# Fitting an antibody to a basic, partly aromatic surface

How do you cover a surface that is both greasy and charged? Our site sets phenylalanines among arginines and a lysine, largely surrounded by loops. Burying an aromatic ring is usually favorable, but burying the charge next door costs energy unless something replaces its water.

The target is human mitochondrial CDGSH iron-sulfur domain-containing protein 3, and the binder is an antibody Fv. Every structure and outcome here is a computed prediction, not a measurement.

The target sequence: ARDLNPRRDISSWLAQWFPRTPARSVVALKTPIKVELVAGKTYRWCVCGRSKKQPFCDGSHFFQRTGLSPLKFKAQETRMVALCTCKATQRPPYCDGTHRSERVQKAEVGSPL

The starting antibody: VH: QVQLVQSGAEVKKPGSSVKVSCKASGYTSSNSNSHWVRQAPGQGLEWMGIISIDDGLTYYNQRFKGRVTITADESTSTAYMELSSLRSEDTAVYYCAREKVRGLLLHYWGQGTLVTVSS VL: DIVMTQTPLSLSVTPGQPASISCRSSQSLVDEDGYTYLHWYLQKPGQSPQLLIYKVSNRASGVPDRFSGSGSGTDFTLKISRVEAEDVGVYYCMQTSKLPDTFGQGTKLEIK

The predicted pose of the binder on its target:
Amino acid sequence: ARDLNPRRDISSWLAQWFPRTPARSVVALKTPIKVELVAGKTYRWCVCGRSKKQPFCDGSHFFQRTGLSPLKFKAQETRMVALCTCKATQRPPYCDGTHRSERVQKAEVGSPL
Amino acid sequence: QVQLVQSGAEVKKPGSSVKVSCKASGYTSSNSNSHWVRQAPGQGLEWMGIISIDDGLTYYNQRFKGRVTITADESTSTAYMELSSLRSEDTAVYYCAREKVRGLLLHYWGQGTLVTVSS
Amino acid sequence: DIVMTQTPLSLSVTPGQPASISCRSSQSLVDEDGYTYLHWYLQKPGQSPQLLIYKVSNRASGVPDRFSGSGSGTDFTLKISRVEAEDVGVYYCMQTSKLPDTFGQGTKLEIK
């Protein structure tokens, strides 16, 4: 049967071609953080879940050698948004409601899902 | 393919500084880490430090006690290593190396830059 | 810092004979993902180091199958099943499990 999880396929493929498999993201918080994005400004969303400055990168991904990188994005307009902190959103960096799921709500903060 | 080309050999006096450049070409990812490794004549490899090219984060080997500064210019794909307060013991070939991806593996190496420290 | 200790520091081998180089780390190199971040490099005379083996046992592209790596935890071995003249140089083990990255002292391989 076909493997329907492209993230798992990509991770296995990366390990085959690259010497390090990235660490799994951890749940940083169980509720998103609302921030005002400023048009034209570049932001670095924490992917690994280890930043002390959620929802944004503080360098933890590098110093802890996770193999993950922050998600860099430029705001197209000034507006209030809710940014994911559970690190399980299907629409990174934005909250899509995934934090409300039973899986996230039962997870331990600081652990992968 | 990927090439790392370093600046030319230098002759320096004790107490001065040297800055070695390392330009990458043919690289397909800006999310790589750049490393610096040195080798004194007849000696082994000594890891000096690392920089994340795209975010400028660094980590240095404490043996250099703050004498090493590693920087990068992402727009030119060039990394720099500056070693200050040079001593004769700093005479070495200095290599830059880059990871293929953020894989914690020094895959690509420059040709080396000889720095000679003598009075 | 993780200390990497190689033995022997020098090795003289008749062409066609096997060679074996040991590397020991002062602490485990196994990461959270279950992989062991121990690598082997060869520096041929007058050249920059080149990758031979990564994550204990994986040969880098273009590396002949006479080279093999093995080991676990803190004890690792590089083997060359039949040494050839082109294999001369200095072999280094390296760990990238924890900062700072560290190398072994090197093992010089010569042909008798």

Antibody residues carry HC or LC, for heavy or light chain, and are numbered sequentially along each chain; unlabelled residues are the target's. We compare each candidate with the parent sequence, meaning the best design so far.

At the start, HC I50, HC S52 and HC L57 gather around F62, and HC Y59 rests on F63. Salt bridges join HC D55 to R44 and LC D101 to R65.

## HC L105Y + LC Y35E

With HC L105Y + LC Y35E, predicted binding is essentially unchanged. HC Y105 lies against P19 as the leucine did, while LC E35 gives up only faint contacts with A15 and T21. We keep the parent sequence.

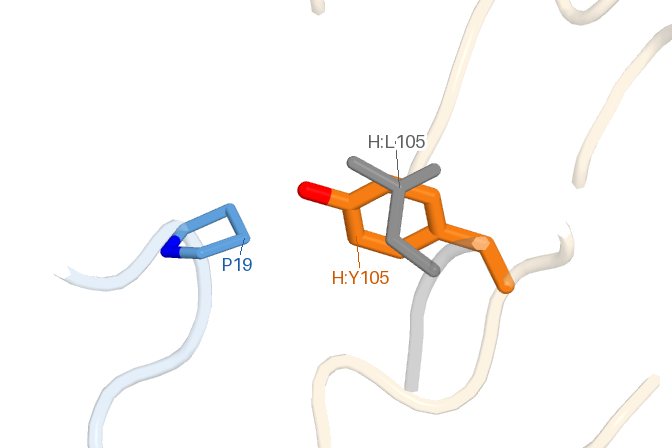
HC L105Y beside target P19, with the old side chain gray, the new one orange and the target blue. The close-ups each come from a single predicted structure, whose polar contacts are dashed; the description keeps to bonds found in a majority of the models.

## HC V101W + LC L99Q

HC V101W + LC L99Q is predicted to impair binding. HC V101 has no stable partner in the parent sequence, whereas LC L99 leans on R65. The candidate cannot be placed reliably, so added bulk and lost nonpolar contact both remain possible causes.

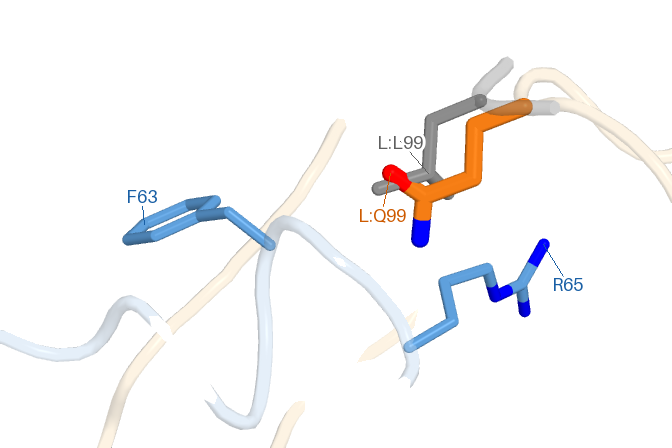
LC L99Q with target F63 and R65.

## HC R102N + LC Y37W + LC S97E

For HC R102N + LC Y37W + LC S97E, we get a predicted loss. LC Y37 both contacts and hydrogen-bonds to R20, while the other two original residues only graze the target. Losing the tyrosine hydroxyl may matter, but we have no dependable new structure to check.

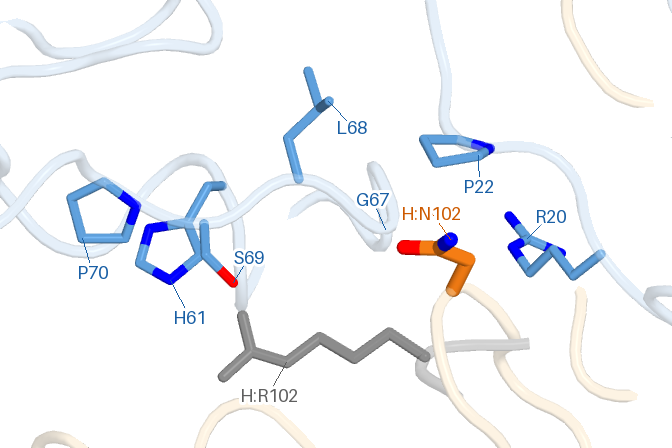
HC R102N with target R20, P22, H61 and G67 through P70.

## HC R102N + LC D33Y

HC R102N + LC D33Y leaves predicted binding about level. Both original residues are marginal to the interface. Now HC N102 meets P22, and LC Y33 reaches P112 and hydrogen-bonds to R50. But the antibody shifts and HC L104 leaves R20 and R65, perhaps cancelling the benefit.

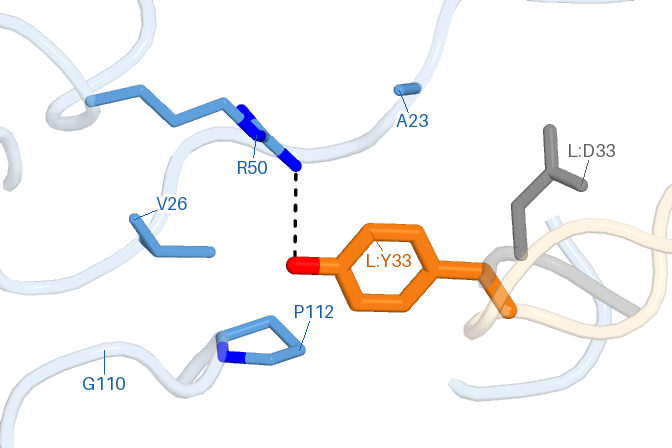
LC D33Y near target R50 and P112, with the old binder laid onto the new pose.

## LC D33F

LC D33F is predicted to improve binding. Where aspartate only brushes R20 and T21, phenylalanine settles against A23, R24, S25, V26 and P112. The antibody moves, giving up HC contacts with P19 and R20, so the ring presumably buries enough surface to compensate. This becomes the parent sequence.

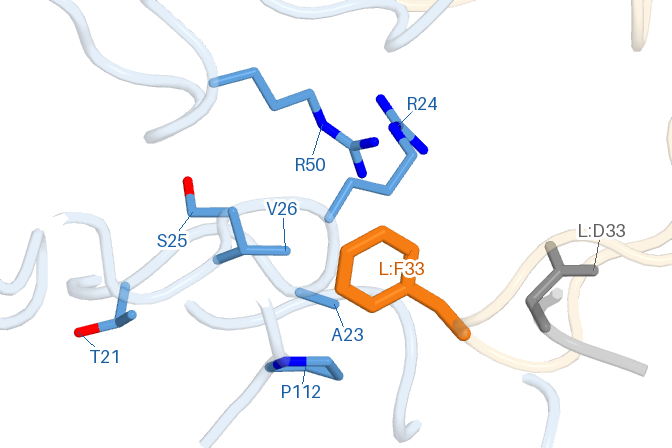
LC D33F with target A23 through V26, R50 and P112.

## HC N31G + HC T58I + LC Y35N

Predicted binding holds steady with HC N31G + HC T58I + LC Y35N. Both HC positions stay peripheral, and LC N35 loses the tyrosine's contact with A23. A shifted pose adds contacts with L4, P6 and D9, to no net advantage.

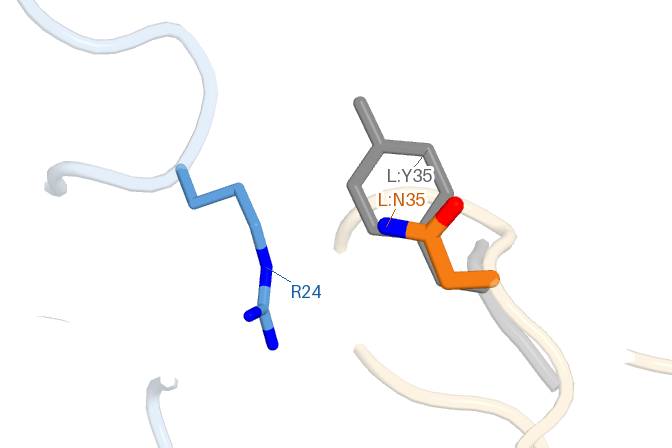
LC Y35N near target R24, with the old binder laid onto the new pose.

## HC L57R + LC K55N

The modelled interface deteriorates with HC L57R + LC K55N. HC R57 still touches F62 and F63 and adds a hydrogen bond to the D58 backbone; LC N55 hardly engages. As the antibody shifts, however, HC D55 and HC E99 lose salt bridges to R44 and R65. New bridges elsewhere apparently do not make up for that.

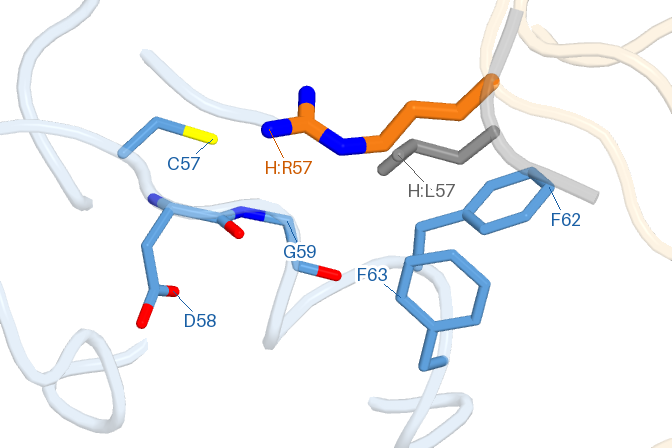
HC L57R with target D58, G59, F62 and F63.

## HC K100R

HC K100R makes little difference to predicted binding. Unlike the unengaged lysine, arginine hydrogen-bonds to the backbone of Q16 and W17 in a shifted pose. It also approaches the like charge of R2, which may offset those bonds. The parent sequence stays.

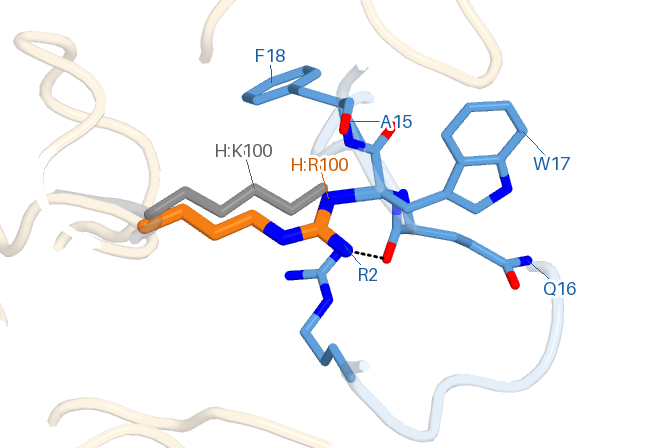
HC K100R near target R2, Q16 and W17, with the old binder laid onto the new pose.

## HC N31H + HC N33W + HC L57T

HC N31H + HC N33W + HC L57T brings a large predicted loss. In the parent sequence, HC N33 and HC L57 both contact F62, while HC N31 skims S69. Enlarging one neighbor of F62 and shrinking another could spoil the fit, though no trustworthy pose emerges to confirm it.

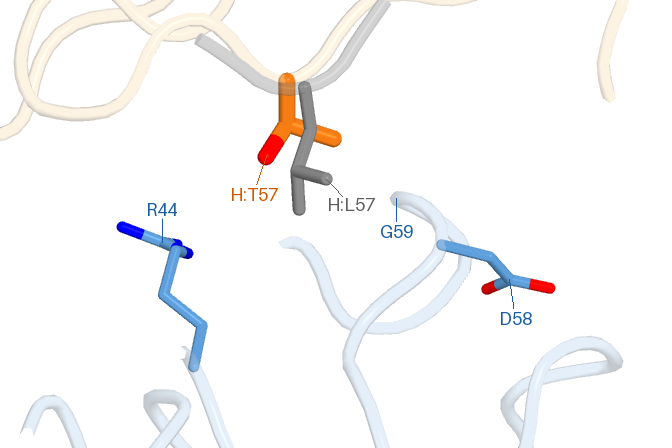
HC L57T near target R44, D58 and G59, with the old binder laid onto the new pose.

## HC L57I + LC F33A + LC D101W

With HC L57I + LC F33A + LC D101W, predicted binding is sharply reduced. This candidate reshapes a contact with F62 and F63, removes the ring beside R24 and P112, and takes an acidic partner from R65. Its placement is uncertain, and we cannot divide the blame.

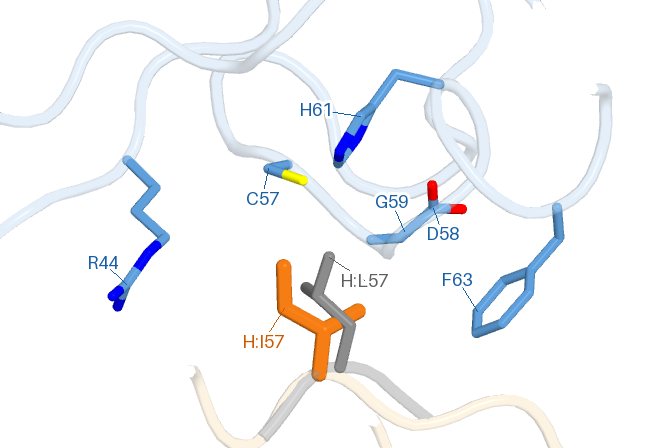
HC L57I near target G59, H61 and F63, with the old binder laid onto the new pose.

## HC R102H + HC L104Q

HC R102H + HC L104Q is predicted to impair binding severely. HC R102 scarcely reaches G67, but HC L104 lies against both R65 and G67. A polar amide may serve poorly there, although the two replacements are not separated and the new pose is unreliable.

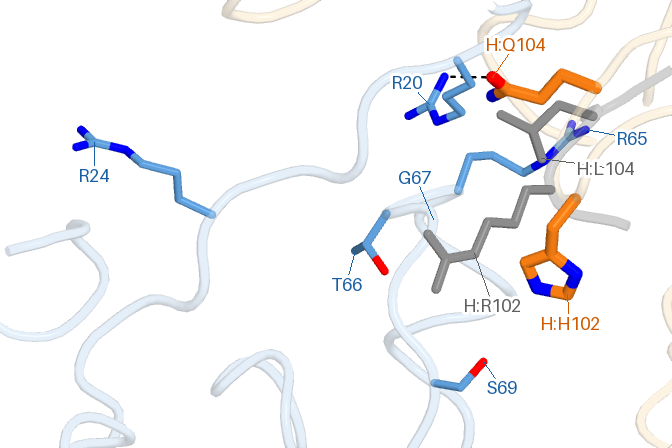
HC R102H + HC L104Q with target R65, T66, G67 and S69.

## HC S32D + LC D31N

A predicted loss follows HC S32D + LC D31N. Neither original residue holds the target steadily, and LC N31 merely grazes R65. The effect may be indirect: the antibody moves, and LC F33 comes away from R24, V26 and P112.

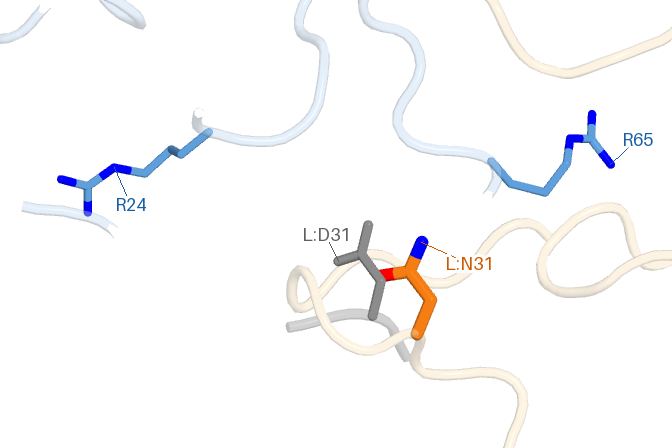
LC D31N with target R24 and R65.

## HC N31D + LC Y35E

The modelled interface improves with HC N31D + LC Y35E. HC D31 remains at the edge of S69, and LC E35 trades contact with A23 for a light touch on R24. Nearby, LC D31 gains a salt bridge to R24. Extra negative charge plausibly suits this basic surface, although LC Y35E brought no gain in its earlier pairing. We carry both replacements forward.

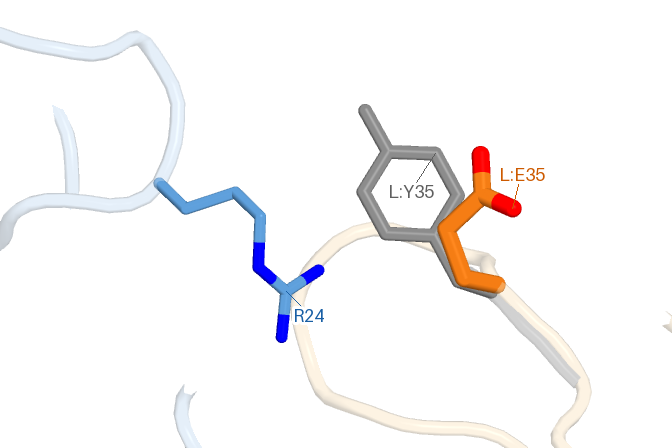
LC Y35E near target R24, with the old binder laid onto the new pose.

## HC D55E + HC G103D

HC D55E + HC G103D gives a predicted gain. HC E55 exchanges the aspartate's R44 salt bridge for a hydrogen bond to H61, HC D103 finds no lasting partner, and HC E99 loses its bridge to R65. These contacts do not explain the gain, though overall charge might. Both replacements enter the parent sequence.

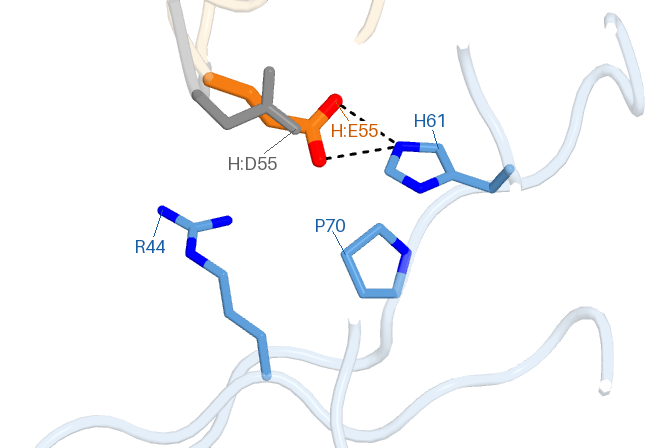
HC D55E with target R44, H61 and P70.

## HC S30T + HC I53M + HC K100R

Predicted binding is improved by HC S30T + HC I53M + HC K100R. None of these positions makes a stable target contact, before or after. Yet HC N33 gains contact with F62, and HC D54 bridges to R44 and K72, suggesting that the loops sit more favorably. We keep all three without crediting any one.

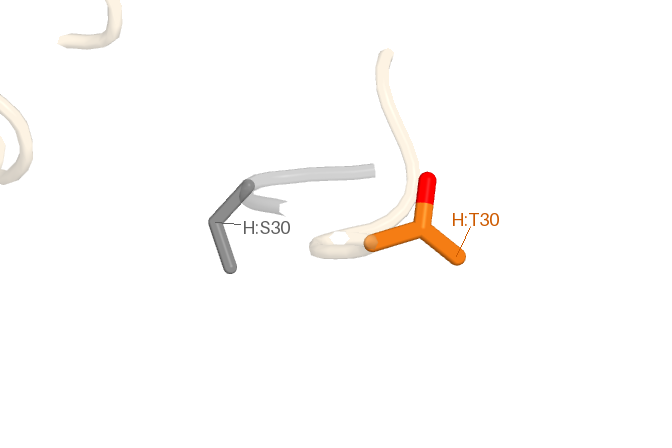
HC S30T, with the old binder laid onto the new pose and no target residue close enough to draw.

## LC F33D

With LC F33D, the modelled interface deteriorates greatly. The ring's contacts with R24 and P112 vanish, and aspartate just brushes A23. The antibody shifts, and HC D54 loses both salt bridges. Even on a basic target, this position seems to need nonpolar surface more than charge.

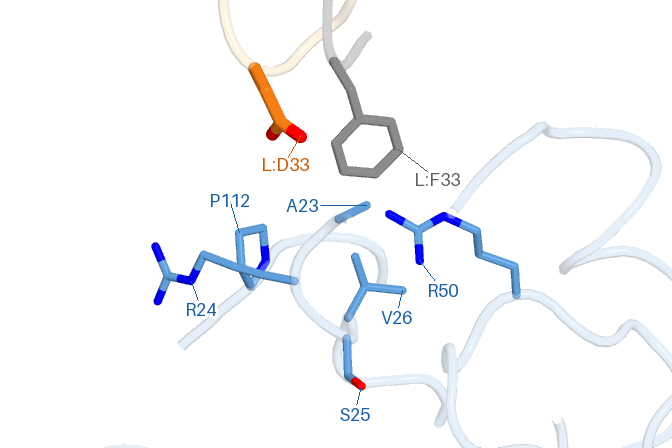
LC F33D with target A23 through V26, R50 and P112.

## HC D54E + HC Y59F

HC D54E + HC Y59F leaves predicted binding much the same. The longer acid still pairs with R44 and K72, and the ring still meets F63 without its hydroxyl. The essential chemistry appears preserved, and we retain the parent sequence.

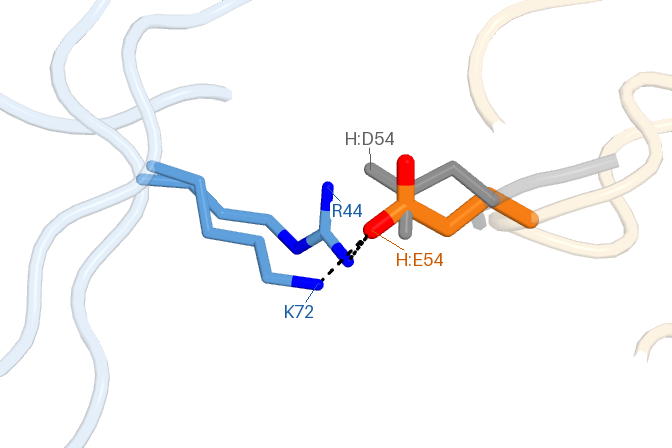
HC D54E with target R44 and K72.

## LC E35V

For LC E35V, predicted binding is about unchanged. Valine, like glutamate, only skims R24, suggesting that this particular charge is dispensable. The replacement is not carried forward.

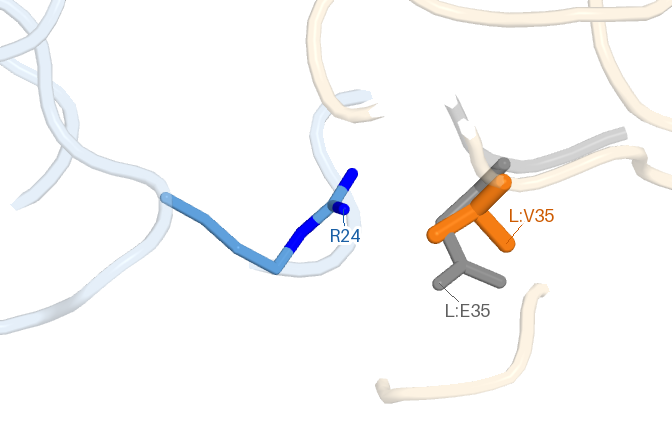
LC E35V with target R24.

## HC S30T + N31D + I53M + D55E + K100R + G103D and LC D33F + Y35E

The best design overall combines these eight replacements, and its predicted binding is far better than that of the starting antibody.

Its sequence: VH: QVQLVQSGAEVKKPGSSVKVSCKASGYTSTDSNSHWVRQAPGQGLEWMGIISMDEGLTYYNQRFKGRVTITADESTSTAYMELSSLRSEDTAVYYCARERVRDLLLHYWGQGTLVTVSS VL: DIVMTQTPLSLSVTPGQPASISCRSSQSLVDEFGETYLHWYLQKPGQSPQLLIYKVSNRASGVPDRFSGSGSGTDFTLKISRVEAEDVGVYYCMQTSKLPDTFGQGTKLEIK

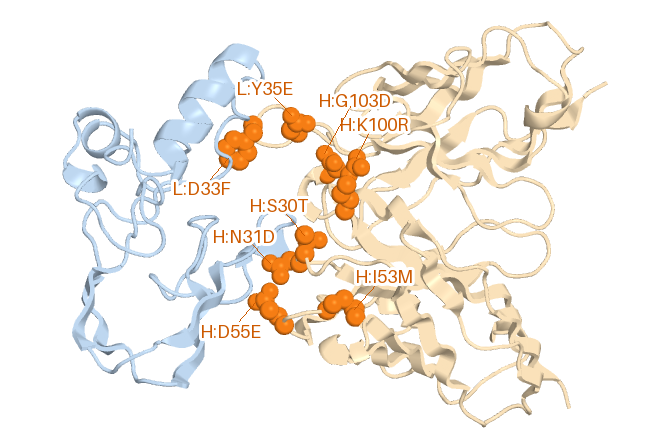
The final complex, with the target pale blue, the binder pale orange and side chains that differ from the start as orange spheres.

So what does this target want? The predictions favor nonpolar contact in two places, with acids around them. The clearest evidence is for phenylalanine at LC 33, against R24 and P112, which outperforms aspartate whichever way we make the exchange. The other place is the F62 and F63 pair, covered in the confidently modelled final complex by HC N33, HC I50, HC S52, HC L57 and HC Y59. Here the predictions support keeping leucine at HC 57 and a ring, with or without a hydroxyl, at HC 59.

For the basic residues, they favor well-placed carboxylates: either acid at HC 54 for R44 and K72, LC D31 for R24, LC E32 for R50, and HC E99 and LC D101 for R65. HC L104 and LC L99 give R65 nonpolar neighbors, while HC E55 and LC Y37 hydrogen-bond to H61 and R24, respectively.

The predictions argue against aspartate at LC 33 and, less certainly because those replacements come in groups, against crowding F62, removing an acid from R65 or making the interface leucines polar. They favor adding negative charge around the nonpolar contacts while leaving those contacts intact.